Binder design against a Cyanophyceae Hpt domain-containing protein

The target is an Hpt domain-containing protein from Cyanophyceae, or possibly one domain of it.

Target sequence: MNVSSQPPNPPSTSQCSLILQIDWDHLHQLSDSDPEFEVQLLGLFVDDTDVHLIPLEDAIAHQQFDEIEKLAHYIKGASANVGVHGIYVSAEQLEIYAQHHQPDGLEHCYQAIAAHTHQLQTWVRSQQRPHPIDGCDNAPNPS

Starting minibinder: NAEMYRFIRRQIRAFRASGAAGSAQGEARIYRFRKLLDYLRRRLAAMEEEEEDEEEIEEIEEIIEEIEEDLEELEQ

Co-folded model of the target and the binder:
């Protein structure tokens, strides 16, 4: 709740991509190395995950472990499909906590997933802005 | 190859199941899905020009038609 004590500097777009641990080899294979398509796929993923965060938050608030596990498993699978490892790890950890009925870890995992989803959303929007940033390492490192 | 198209269809169906389609923000998302479908159709056309895997092309055509149907339902 109190995140104001020592916030890190906002990451650059390149640092945001690294924090999310995006598997670019996987995305390149999936998209046939089309960078515009890769951004669209990541955008679809973040939109889907964002809408699932709503029932996930509710399930955590009511300690509905079966529902938490189901939603975490879904997010884990979706993140694996597009190669967003940073969200995959948090979703896997959330699934494990739910499976073992460990309520103390649920909120931390939820917050990590939500934060990474919003970071990815911000990055996706930066790739689709009308004024592209010339001379900046804003683009992902596609082949 | 076809898995990417199935993934995209699953995202559209998950969006529909979320109930968000009925909002003004949902309408903007539906428009973005429509633009993505236009992109997928152009990509399919390029694959057909190369004629390298007719079975895969046919499968992708079917998935794109299913995406169109799902999207039309959202746009009603």
């Amino acid at each position: 709740m109190n995140v104001s004590s020592q916030p890190p500097n906002p990451p650059s777009t390149s640092q945001c991509s690294l924090i999310l641990q995006i598997d670019w080899d996987h995305l390149h294979q999936l998209s046939d190395s089309d960078p515009e398509f890769e951004v669209q796929l990541l955008g679809l993923f973040v939109d889907d995950t964002d809408v699932h965060l709503i029932p996930l938050e509710d399930a955590i608030a009511h300690q509905q472990f079966d529902e938490i596990e189901k939603l975490a498993h879904y997010i884990k699978g979706a993140s694996a499909n597009v190669g967003v490892h940073g969200i995959y790890v948090s979703a896997e950890q959330l699934e494990i906590y739910a499976q073992h009925h460990q309520p103390d870890g649920l909120e931390h995992c939820y917050q990590a997933i939500a934060a990474h989803t919003h970071q990815l959303q911000t990055w996706v929007r930066s790739q689709q802005r009308p004024h592209p940033i010339d001379g900046c390492d804003n683009a992902p490192n596609p082949s | 190859n076809a898995e990417m198209y199935r993934f995209i269809r699953r995202q559209i169906r998950a969006f529909r199941a979320s109930g968000a389609a009925g909002s003004a923000q949902g309408e903007a998302r539906i428009y973005r899905f429509r633009k993505l479908l236009d992109y997928l159709r152009r990509r399919l056309a390029a694959m057909e020009e190369e004629e390298e895997d007719e079975e895969e092309i046919e499968e992708i055509e079917e998935i794109i038609e299913e995406i169109e149907e799902d999207l039309e339902e959202l746009e009603q």

All structures and binding outcomes here are computed estimates, and none has been tested by experiment.

After R32W, a swap in the binder's second helix, the binder is predicted to bind more loosely than the starting design, which is the first incumbent. A flexible, positive side chain becomes a bulky aromatic one. Neither design has a reliably modeled position on the target, so no contact can be blamed.

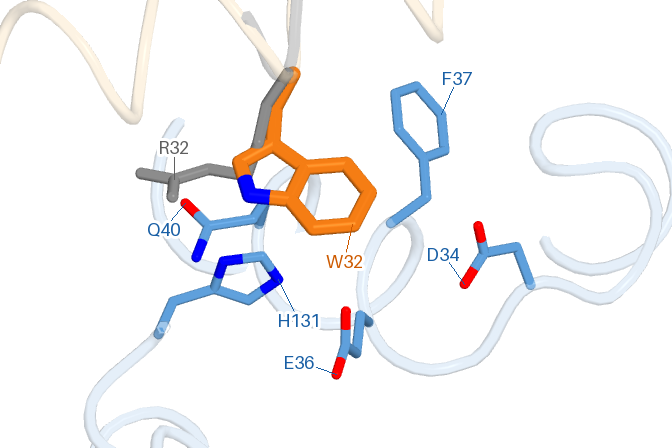
R32W near target E36, F37 and Q40, with the old binder overlaid on the new pose, the old side chain gray, the new one orange and target residues blue. Dashes in these pictures mark polar contacts in a single prediction; the discussion ignores those that don't recur across predictions.

The F7L, R29K, L40M candidate is dropped, with weaker predicted binding. It removes an aromatic ring from the first helix, while the two swaps in the second helix preserve charge and hydrophobicity, respectively. Its placement is uncertain, and the three effects cannot be separated.

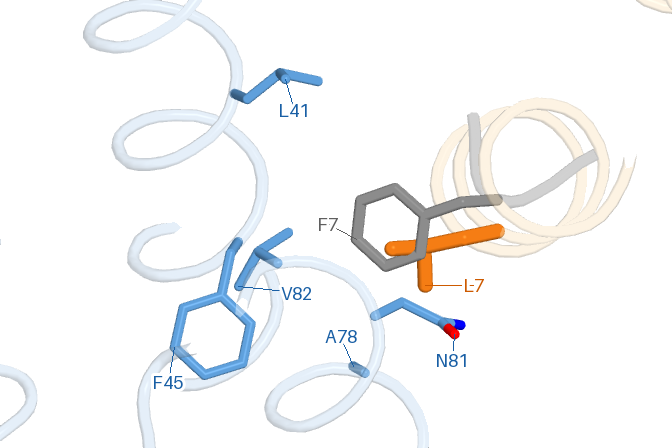
F7L with target L41, F45, A78, N81 and V82.

Introduced together, F7Q, S18I and L36H are a predicted setback. One hydrophobic side chain in each helix turns polar, and a small serine turns hydrophobic. Losing nonpolar surface at 7 and 36 may matter, but there is no dependable interface to check this against.

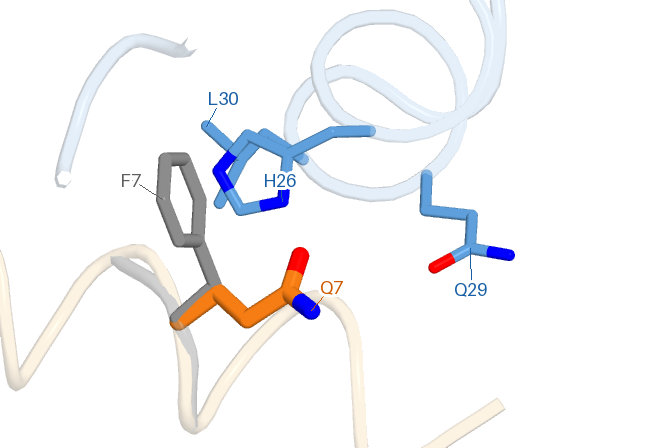
F7Q near target H26, Q29 and L30, with the old binder overlaid on the new pose.

Introducing F7Y, I8L and L36I is expected to lower binding. The first swap adds a hydroxyl, and the others shift the branch point of a hydrophobic side chain in each helix. The binding mode remains unresolved, and the loss belongs to the set as a whole.

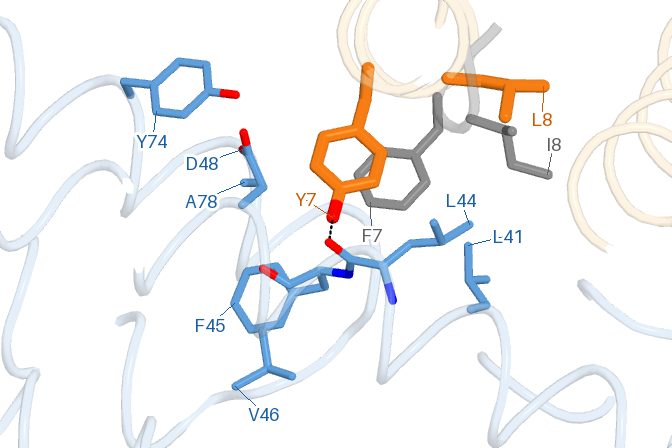
F7Y and I8L with target L41, L44, F45, D48, Y74 and A78.

After I8W, F33E and R43S, the binder is predicted to bind more weakly. The first helix gains a large ring, while the second trades a ring for an acid and loses a positive charge. No trustworthy contacts emerge to show which change hurts.

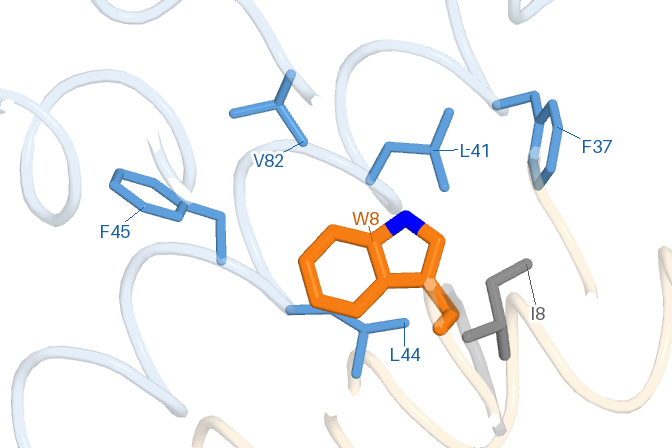
I8W with target F37, L41, L44, F45 and V82.

The M4L, Q11I, R43Y candidate is also dropped, as it is predicted to bind worse. It places branched hydrophobic side chains at two first-helix positions and an aromatic one in the second helix. This added nonpolar character does not settle the binder on the target.

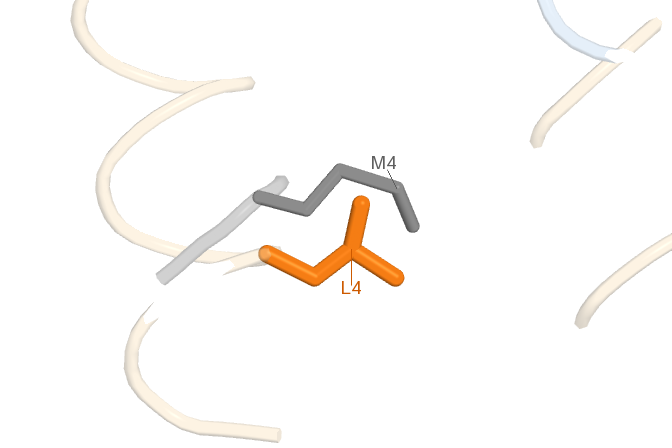
M4L, with the old binder overlaid on the new pose and no target residue close enough to draw.

In the first helix, A14V is a roughly neutral change for predicted binding. The slightly larger side chain leaves the placement as uncertain as before, and the incumbent stays.

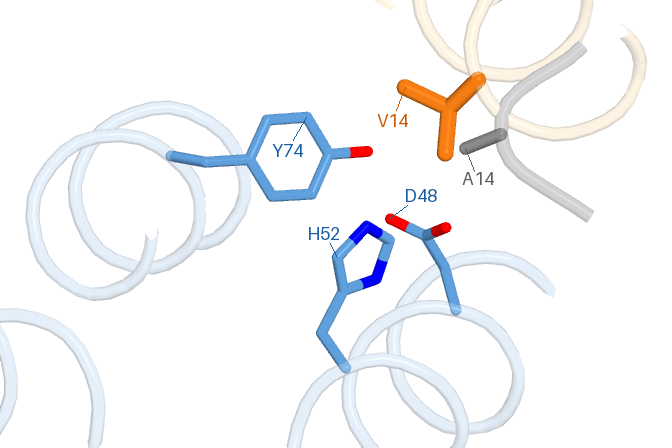
A14V with target D48, H52 and Y74.

Introducing L36Y is expected to reduce binding. This second-helix swap comes alone, so leucine is preferred here to a larger ring with a polar tip, although no reliable contacts show why.

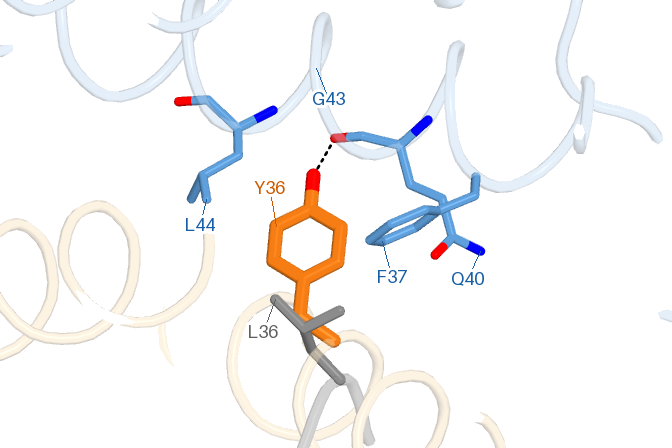
L36Y with target F37, Q40, G43 and L44.

After R43F, computed binding is weaker. An aromatic ring replaces a positive charge further along the second helix, and the loss has no structural explanation because the complex is still poorly defined.

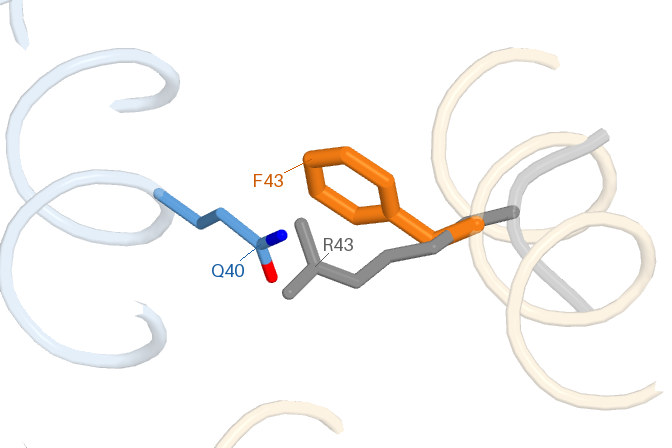
R43F near target Q40, with the old binder overlaid on the new pose.

The L36Q candidate is dropped for poorer predicted binding, again without a well-defined interface. Glutamine is close to leucine in size but polar. Together with L36Y, this suggests that position 36 prefers a compact nonpolar side chain.

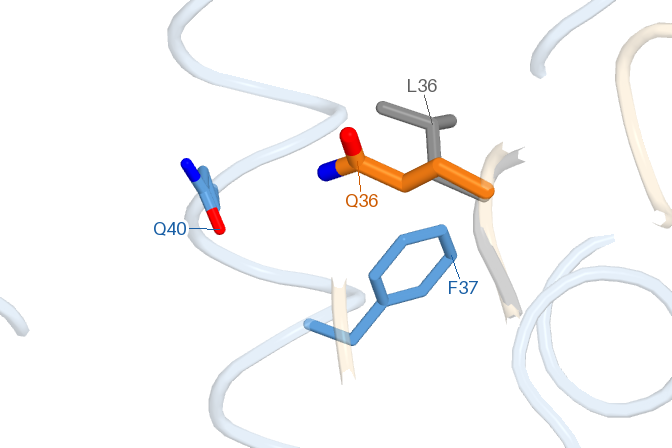
L36Q near target F37 and Q40, with the old binder overlaid on the new pose.

Introduced as a set, F7L, R32K and L40F are a setback for modeled binding. The first helix loses a ring, the second gains one, and position 32 keeps its charge in a different form. The docking is too uncertain to single out a cause.

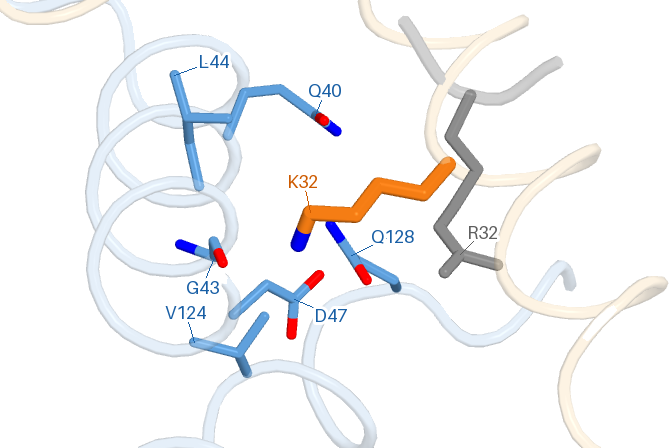
R32K with target Q40, G43, L44 and D47.

Introducing I8L, F33L and R43Q is predicted to lower binding. Two hydrophobic positions become leucine and a second-helix charge is neutralized, with no firm contacts to explain the result. The starting design remains the incumbent.

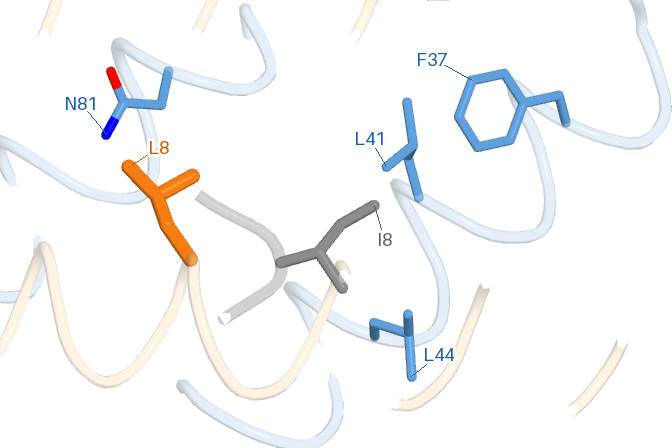
I8L with target F37, L41, L44 and N81.

After F7Y alone, the binder is predicted to bind much more tightly, and this candidate becomes the incumbent. Where the F7 design had no clear placement, binder Y7 now rests against target L44, D48, A78 and V82 and forms a hydrogen bond to D48. The ring suits the nonpolar patch, and the added hydroxyl plausibly fixes its orientation by pairing with the neighboring acid. The same swap lost when combined with I8L and L36I, so one or both of those apparently cancel its benefit. A losing combination can hide a useful swap.

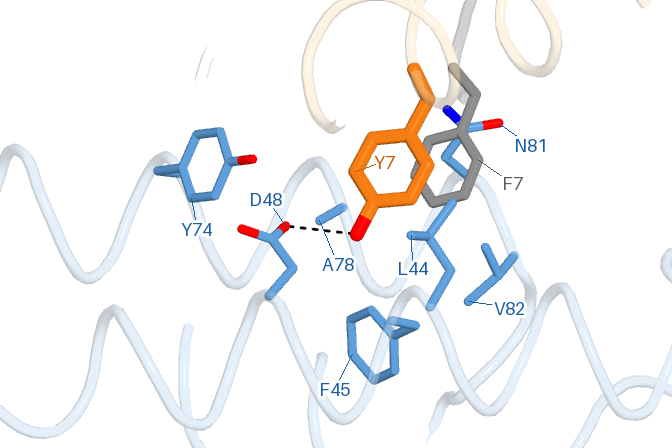
F7Y with target L44, F45, D48, Y74, A78, N81 and V82.

The N1S candidate, built on F7Y, is dropped for weaker predicted binding. At the binder's N-terminus, N1 grazes target Q29 and L30, whereas the shorter serine holds no lasting contact. That lost touch may contribute, though it is thin evidence for a cause.

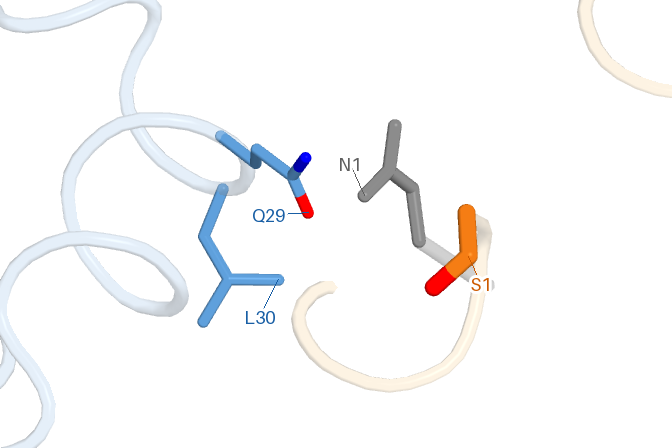
N1S with target Q29 and L30.

Introduced into the incumbent, Q11N, A17L and Y39G are a large predicted improvement, and all three are carried forward. In the first helix, binder Q11 lies against target L44 and D48 and hydrogen-bonds to D48 and Y74. The shorter N11 keeps the packing but loses both bonds. Neither A17 nor L17 makes steady contact with the target. In the second helix, binder Y39 lies against target S31, D34 and F37 and hydrogen-bonds to the S31 backbone, while G39 only brushes F37.

Elsewhere, binder L36 gains contact with target L41 and binder L40 with target F37, while binder I8 loses its contact with F37. Removing the bulky tyrosine may let the second helix settle onto the hydrophobic surface, outweighing the lost hydrogen bonds. No candidate isolates any of the three swaps, so the credit stays with the set.

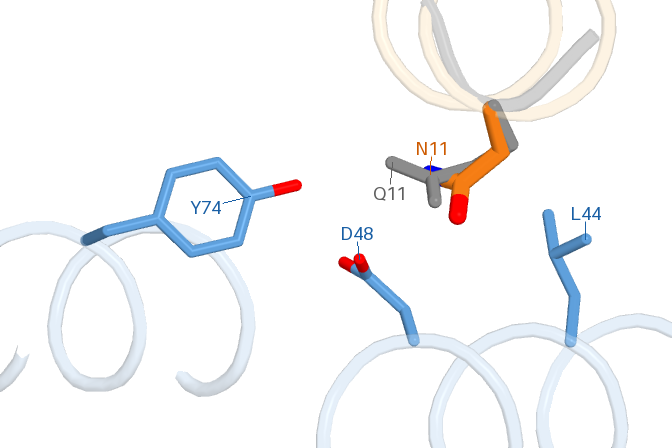
Q11N with target L44, D48 and Y74.

Introducing N1S, Q25A and K35T is expected to leave binding about the same, so the incumbent stays. Positions 1 and 25 have no steady target contact before or after, which may be why N1S appears tolerable this time. In the second helix, T35 still touches target E36 and Q40 but gives up the salt bridge from binder K35 to E36. New hydrogen bonds, from binder Y31 to target E36 and from binder R32 to the target Q40 backbone, may compensate.

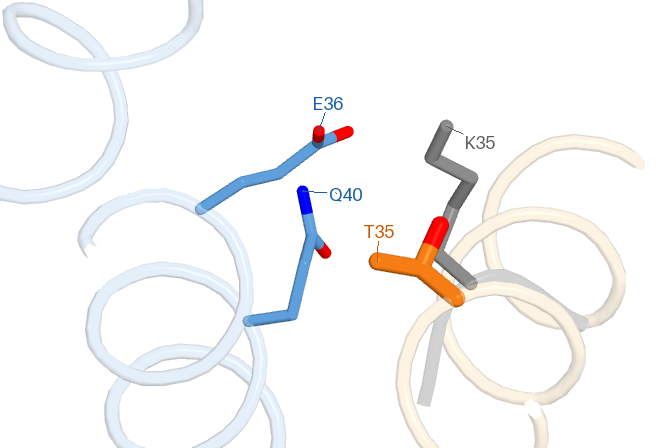
K35T with target E36 and Q40.

After I8P, the binder is expected to bind far more loosely, and the swap is discarded. Binder I8 sits against target L41 and L44, whereas the proline variant can no longer be placed reliably. Proline lacks the backbone NH that a helix needs, so it probably both removes a hydrophobic contact and distorts the helix carrying Y7.

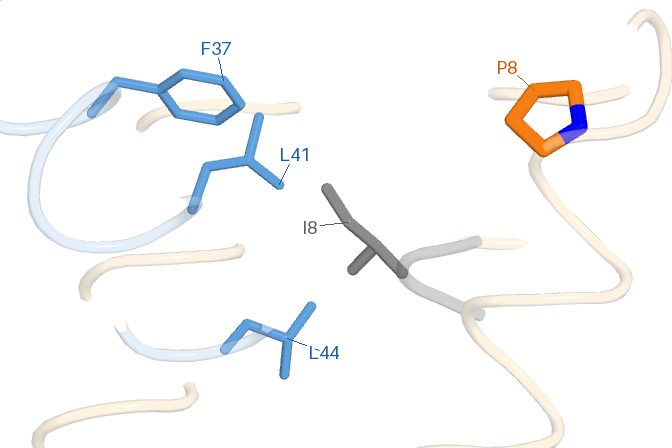
I8P with target F37, L41 and L44, with the variant overlaid on the earlier design's pose.

The best design overall carries F7Y, Q11N, A17L and Y39G. It has a confidently modeled interface and is predicted to bind far better than the start.

Final sequence: NAEMYRYIRRNIRAFRLSGAAGSAQGEARIYRFRKLLDGLRRRLAAMEEEEEDEEEIEEIEEIIEEIEEDLEELEQ

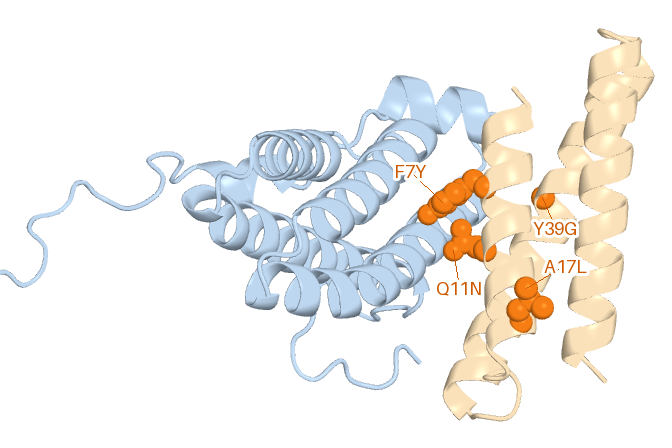
The final complex, with the target pale blue, the binder pale orange and side chains that differ from the start as orange spheres.

The predictions favor two helices covering the target's hydrophobic surface around F37, L41 and L44. Binder position 7 has the clearest preference, a tyrosine that contacts target L44, A78 and V82 and hydrogen-bonds to D48. Nonpolar side chains fill out the core: binder M4 meets target L30, F37 and L41, I8 meets L41 and L44, F33 meets L44, L36 meets all three central residues, and L40 meets F37.

Around this core, the model places positive side chains against the target's acids, with binder R29 and R32 pairing with D47 and binder K35 with E36, though that last bridge appears replaceable. Binder R10 rests on target Y74, and the backbone of binder E3 hydrogen-bonds to target N81. Asparagine at 11, leucine at 17 and glycine at 39 are favored as a group. The predictions argue against proline at 8, tryptophan at 32, tyrosine or glutamine at 36 and phenylalanine at 43, although all but the first were tested only before the binder had a defined position on the target.